Designing a nanobody against a bacterial N-acetyltransferase

The surface this nanobody covers on its target, a bacterial N-acetyltransferase, is a helical patch with neighbouring strands and loops. Nothing was tested in the laboratory, so all structures and outcomes here are computed predictions.

Target sequence: MDKDVPDRRGDDDENAQAVLHHEREYVTADGAVFPRKVEIEIREMEVDDIPAVFHLGEEIFTASETPTLYRTWDEFEITSLFNADQEYCFVAEMDDQLVGFALGTTVTKRKSAWKYGYLIWLGVSPKHQRQGIANRLFDHFEDKMTEEGVRIFMVDTEASNISALEFFKKRGFGNPEEHIYLSMNPKTYEQEKRKQQLAARKHKNGVNNHNENGHTAEST

Starting nanobody: QVQLVESGGGLVQAGGSLRLSCAASGFTGTIISMGWYRQAPGKEREFVAAISSKDGSPYYADSVKGRFTISRDNAKNTVYLQMNSLKPEDTAVYYCAVLVKREGGPIPFFKYWGQGTQVTVSS

The two are predicted to dock like this:
Amino acid sequence: MDKDVPDRRGDDDENAQAVLHHEREYVTADGAVFPRKVEIEIREMEVDDIPAVFHLGEEIFTASETPTLYRTWDEFEITSLFNADQEYCFVAEMDDQLVGFALGTTVTKRKSAWKYGYLIWLGVSPKHQRQGIANRLFDHFEDKMTEEGVRIFMVDTEASNISALEFFKKRGFGNPEEHIYLSMNPKTYEQEKRKQQLAARKHKNGVNNHNENGHTAEST
Amino acid sequence: QVQLVESGGGLVQAGGSLRLSCAASGFTGTIISMGWYRQAPGKEREFVAAISSKDGSPYYADSVKGRFTISRDNAKNTVYLQMNSLKPEDTAVYYCAVLVKREGGPIPFFKYWGQGTQVTVSS
Repeated sequence: MDKDVPDRRGDDDENAQAVLHHEREYVTADGAVFPRKVEIEIREMEVDDIPAVFHLGEEIFTASETPTLYRTWDEFEITSLFNADQEYCFVAEMDDQLVGFALGTTVTKRKSAWKYGYLIWLGVSPKHQRQGIANRLFDHFEDKMTEEGVRIFMVDTEASNISALEFFKKRGFGNPEEHIYLSMNPKTYEQEKRKQQLAARKHKNGVNNHNENGHTAEST
Repeated sequence: QVQLVESGGGLVQAGGSLRLSCAASGFTGTIISMGWYRQAPGKEREFVAAISSKDGSPYYADSVKGRFTISRDNAKNTVYLQMNSLKPEDTAVYYCAVLVKREGGPIPFFKYWGQGTQVTVSS
């Protein structure tokens, strides 16, 4: 609440003695009221957090923006990670509401003396972005894993997720490896094969290459 | 080849009980959790219960808490769902699920599904 309220007068200014009262909730000369800062707490996840974490992830991982994460986000996996590796699961709270989470696990590979840390899920409420929550979640995650002997951290994200790639690069992740996922729907595949076979017959039966622009230009 | 063999489904009157079981075999890695989902006609599949293979800690959906009990036999890689006080709205296909933690590769967890077993609760 500032003293200089010339152009921000709302509406209700007729009580203004208001600048004094209104602004009674404005700041007085001797009773300046600072807005209470909302503190963000990072803590270990508890069993009672599971429903809130699941529902928060439903808000974060949408079919339009993160289709792979949307399709794989489910309550069984969250409860399973929590049950197996509770000490590597963290939540962020603001005003007693969950606003973020980091869920991970460790793996000790048989022929390696090294313990590997995997960050499986990292999410922050869309309403609370750009407040450093992801960094603070990752700090707690990294500190705990380092304390437990993790030497190599692993994460994966969609290649099109530039924001996530930049975040992890700033955290020291490098040496990216791309993976290609391919799928085939047999019914769709057979339909396309029949279209191509029909187009090939029309091409053979009716036109040479210079005149093949009529009705045989069907899509395939 | 991973197999999840479910049994124990059937027809029961409201207020009755059923016990489902699911045995897992053929996987590589360590089972970390086993659980159950269900899907009623025309509805999305919903979570029912899960149990940790590490310490046996159970977790239940609110709709079944107090009526269903999940348990496990780690030596047999088998999970059980004791369903008591059954209601017509519990009618669904029940699916077993298993989460396995594996060494190596970029993905440490793999989830497997059973084929489902029908539970029908008549009024």

Residues are numbered sequentially along each chain, without an antibody numbering scheme. Substitutions are always in the binder, and each variant is compared with the working design, the best so far.

What happens with M34V+L99K? M34 in CDR1 grazes target F76, while L99 in CDR3 lies against target F76 and S80. The variant is predicted to bind more tightly and becomes the working design. V34 remains peripheral, whereas K99 keeps the leucine's contacts and adds a salt bridge to target E77. Lysine plausibly suits this spot by offering a greasy stem and a charged tip, although binder K111 loses its salt bridge to target D74.

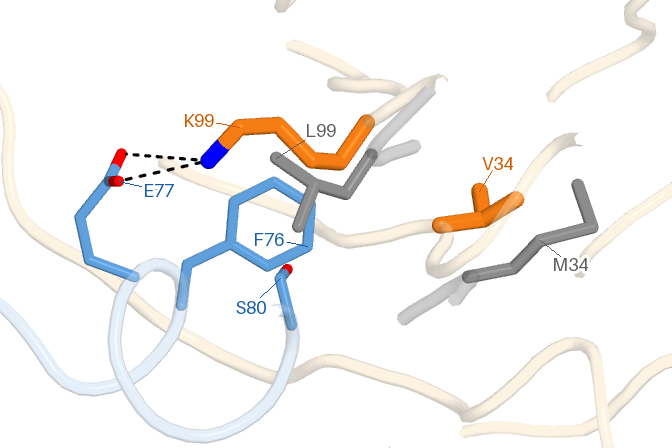
L99K and M34V near target F76, E77 and S80, with old side chains gray, new ones orange and target residues blue. Throughout, dashed lines are the polar contacts of just the one model drawn; the description keeps to bonds found in a majority of the models.

How does I32A+K111A fare? I32 in CDR1 rests against target S80, N83 and A84, and K111 in CDR3 now touches target F76 and pairs with E77. This variant ranks lower. A32 hardly reaches the helix, A111 has no lasting contact, and binder S33 loses its hydrogen bond to target S80. Lost packing, lost charge pairing or both could be responsible.

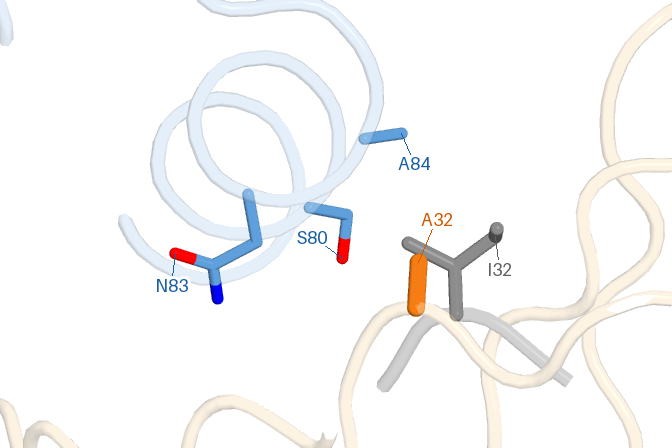
I32A beside target S80, N83 and A84.

What about I32V+I107E? I32 has the same helix contacts, and I107 in CDR3 only brushes target Y118. The pair is predicted to be helpful and is carried forward. V32 keeps the contact with target A84, E107 makes no stable contact, and binder K54 gains a hydrogen bond to the backbone of target N83. That bond may contribute, but the contacts do not show which substitution matters.

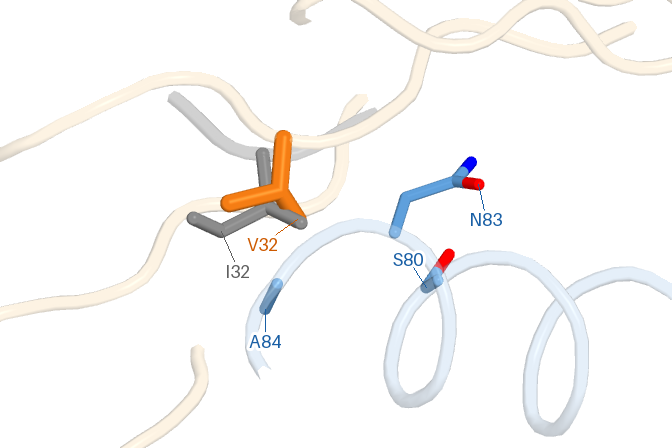
I32V beside target S80, N83 and A84.

Where does Y59W+P108L lead? Y59 in CDR2 lies against target V47, I50 and T79 and hydrogen-bonds to N83, while P108 in CDR3 meets target T105, V107 and Y118. Predicted binding is much weaker. W59 gives up target V47 and N83, L108 gives up T105, and binder P106 loses its backbone hydrogen bond to target Y118. The larger side chains seem to fit less well.

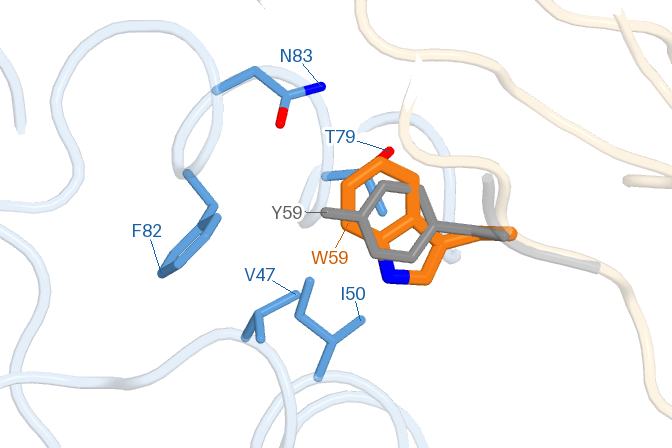
Y59W among target V47, I50, T79, F82 and N83.

What does E103Y+P106V do in CDR3? E103 hydrogen-bonds to the backbone of target T108, and the backbone of P106 bonds to target Y118. The variant ranks below the working design. V106 preserves its bond, while Y103 exchanges a hydrogen bond for packing against target V107. That may be a poor trade, though losing proline's stiffness could also matter.

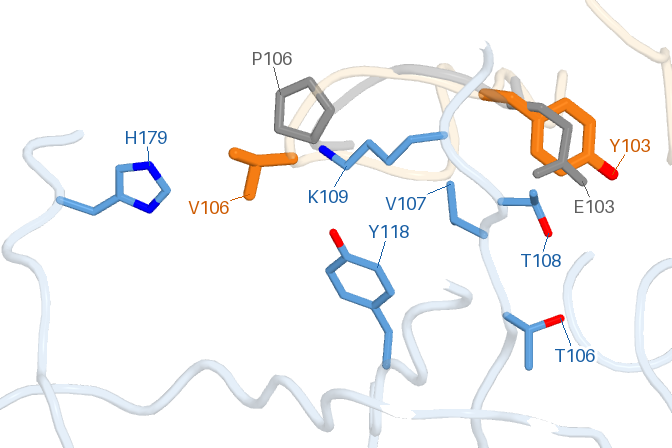
E103Y and P106V near target T106, V107, T108, K109 and Y118.

How does the helix receive S33L+S52L? S33 in CDR1 touches target F76 and S80 and hydrogen-bonds to S80 and N83, while S52 in CDR2 sits against target N83. The variant is predicted to bind far more weakly. Both leucines reach target T79, but binder Y59 loses its contact there, and the serine's hydrogen bonds at position 33 disappear. Greasy bulk probably suits this polar stretch poorly.

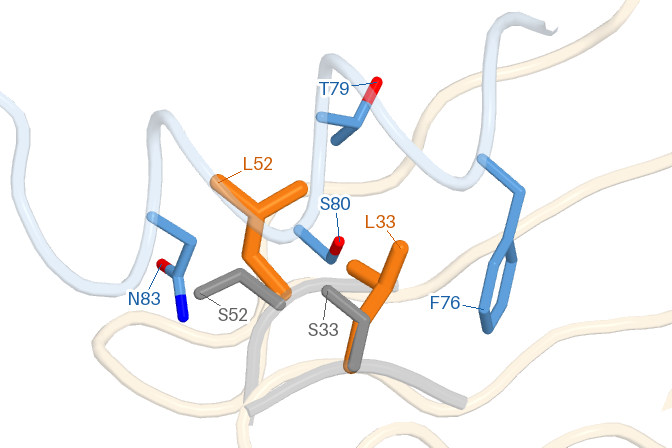
S33L and S52L facing target F76, T79, S80 and N83.

What follows from Y59D+G104L? Y59 covers target V47, I50 and T79 and bonds to N83, and G104 in CDR3 forms a backbone-to-backbone hydrogen bond with target T108. These substitutions are predicted to be harmful. D59 bonds to target T79 but abandons the hydrophobic patch and sits near the like charge of E75. With L104, the backbone bond is gone, as are the hydrogen bonds from binder E103 and P106. Either site could explain the decline.

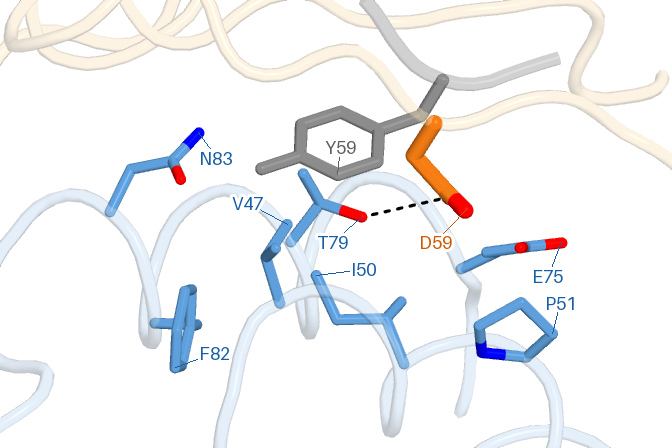
Y59D near target V47, I50, E75, T79 and N83.

And V32T+K54S? V32 touches target A84, and K54 in CDR2 bonds to the backbone of target N83. The ranking falls sharply. T32 still meets A84, but S54 appears too short to keep the backbone bond. Hydrogen bonds from the binder to target S80 and Y118 also vanish, so the cost may be spread across the interface.

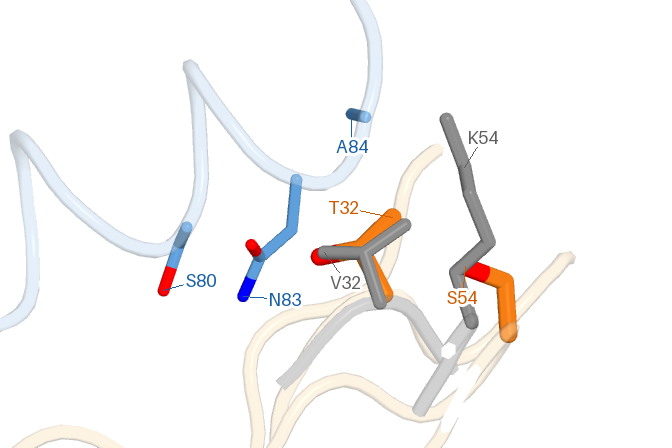
V32T and K54S beside target S80, N83 and A84.

What is the effect of S33G+Y59F? Both old residues hydrogen-bond to target N83, with S33 also bonding to S80 and Y59 covering V47, I50 and T79. Weaker binding is predicted. F59 retains the ring's packing, G33 only skims the helix, and neither has a hydroxyl to offer. Binder V32 and S52 pick up bonds to target N83 while K54 loses its own, and the exchange apparently does not compensate.

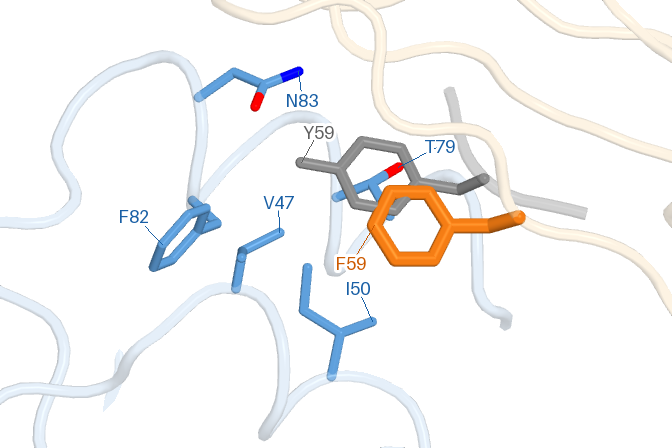
Y59F among target V47, I50, T79, F82 and N83.

How does CDR1 respond to S33T+G35D? S33 bonds to target S80 and N83, and G35 lies at the fringe of target F76. This variant ranks far lower. The model cannot place it reliably on the target, so no new contacts can be read. A charge beside the phenylalanine ring might be costly, as might branching at position 33.

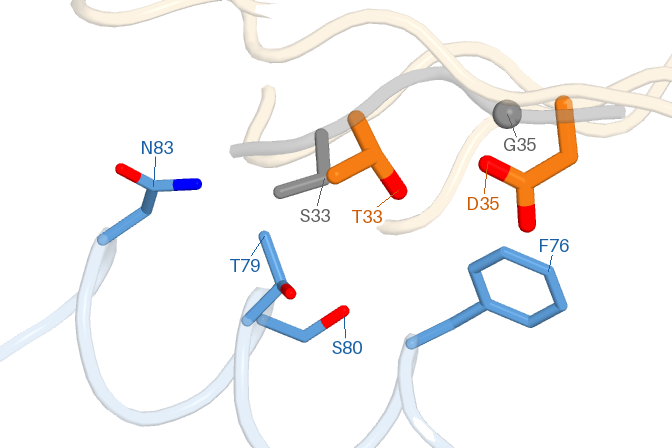
S33T and G35D with target F76, T79, S80 and N83.

What comes of V98P+G104S in CDR3? V98 makes slight contact with target F76, and G104 pairs its backbone with target T108. The prediction is for much weaker binding. Neither new residue holds a contact, binder A97 leaves target F76, and bonds to target S80 and N83 are lost. Proline may distort the base of the loop. Both serine and leucine at 104 lose the backbone pairing, which suggests that it depends on glycine's small size or flexibility.

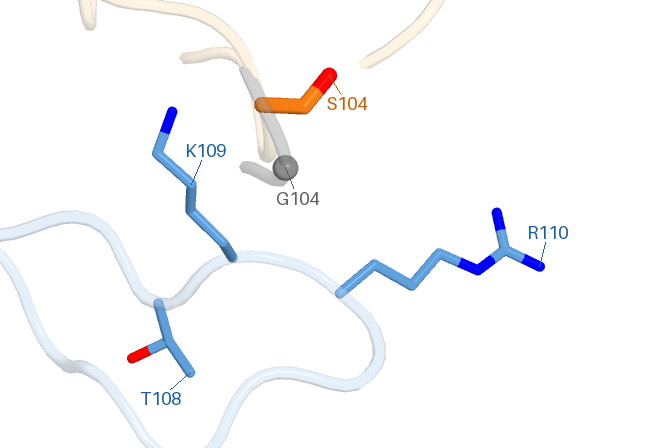
G104S near target T108, K109 and R110.

What about K99R+K111A? Both lysines touch target F76 and form salt bridges with E77, and K99 also meets S80. The combination is predicted to be very harmful. R99 reproduces the lysine's contacts, but A111 makes none, binder Y37 stops packing against target D74, and the bond to target S80 goes. Both variants containing K111A rank lower, hinting that this lysine matters, though it is never changed alone.

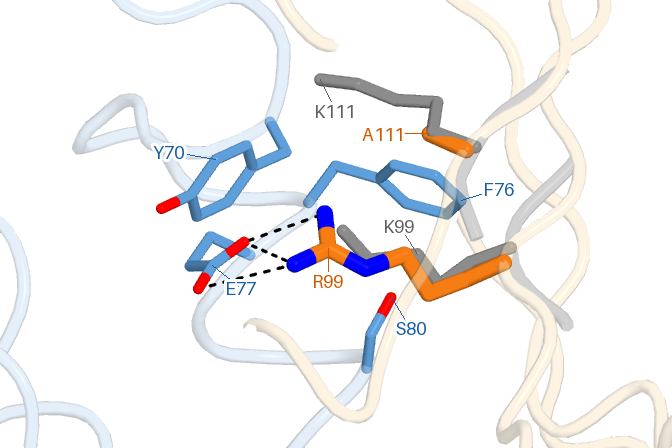
K99R and K111A near target Y70, F76, E77 and S80.

How does S33R+K111R compare? S33 sits against target F76 and bonds to S80 and N83, while K111 contacts target F76 and E77. The variant falls far below the working design, and its position on the target is too uncertain to assign contacts. R111 conserves the charge, so crowding by the long R33 is a reasonable but unproven explanation.

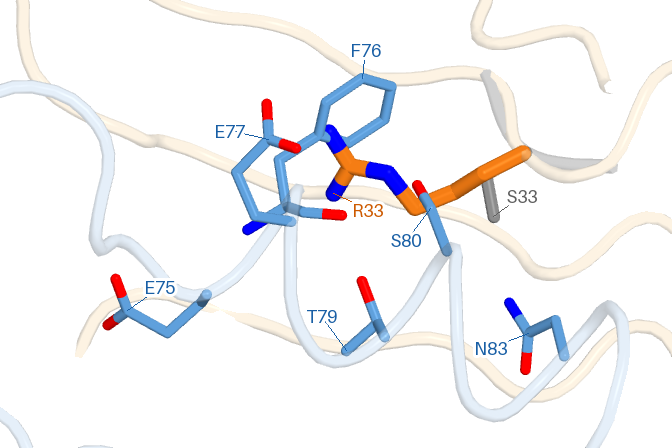
S33R, laid onto the working design's pose, with target F76, E77, T79, S80 and N83.

What happens with S33N+P106E? S33 again starts with bonds to target S80 and N83, and P106 with its backbone bond to target Y118. Tighter binding is predicted, and both substitutions are kept. N33 retains the serine's bonds and adds others to target T79 and the backbone of F76. E106 keeps the bond to Y118, although binder P108 no longer touches that ring. The compact amide, able to both donate and accept hydrogen bonds, is the likelier source of the gain.

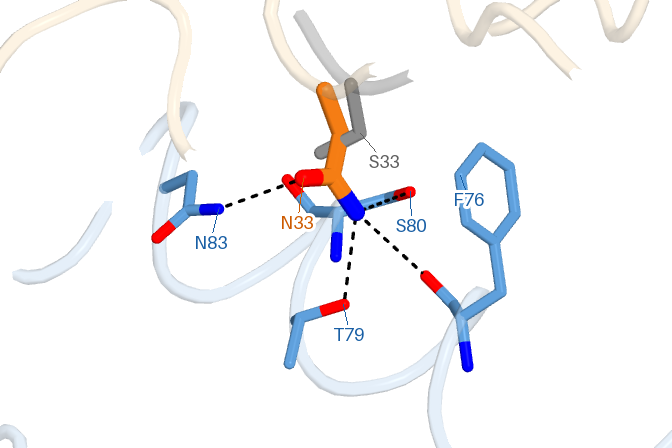
S33N facing target F76, T79, S80 and N83.

This last variant is the best overall and ranks far above the start, with a confidently modelled interface. It carries I32V+S33N+M34V+L99K+P106E+I107E.

Final nanobody: QVQLVESGGGLVQAGGSLRLSCAASGFTGTIVNVGWYRQAPGKEREFVAAISSKDGSPYYADSVKGRFTISRDNAKNTVYLQMNSLKPEDTAVYYCAVKVKREGGEEPFFKYWGQGTQVTVSS

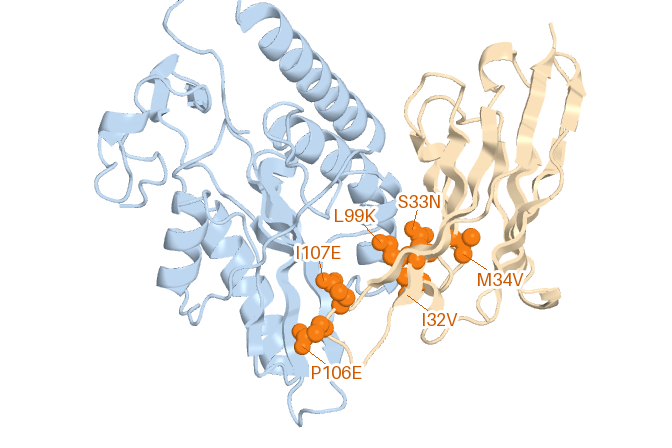
The final complex, with the target pale blue, the binder pale orange and side chains that differ from the start as orange spheres.

What does this target want from a binder? Since substitutions came in pairs, individual preferences are inferences. The predictions favor enclosing target F76 with binder Y37, F47, A50, A97 and the stems of K99 and K111, whose charges meet target E77. Along the polar face formed by target T79, S80 and N83, they favor a compact hydrogen-bonding residue at binder position 33, best seen with asparagine, supported by S52 and K54. Binder V32 suits target A84, and tyrosine at 59 suits the patch around target I50.

At the strands, the favored designs keep binder E103 and G104 bonded to the backbone of target T108, with P108 and F109 supplying hydrophobic contact. Binder K101, never varied, pairs with target D85. The predictions argue against greasy or very long side chains at binder position 33, acids close to target E75 or F76, proline at 98, replacing G104, and trimming away K54 or K111.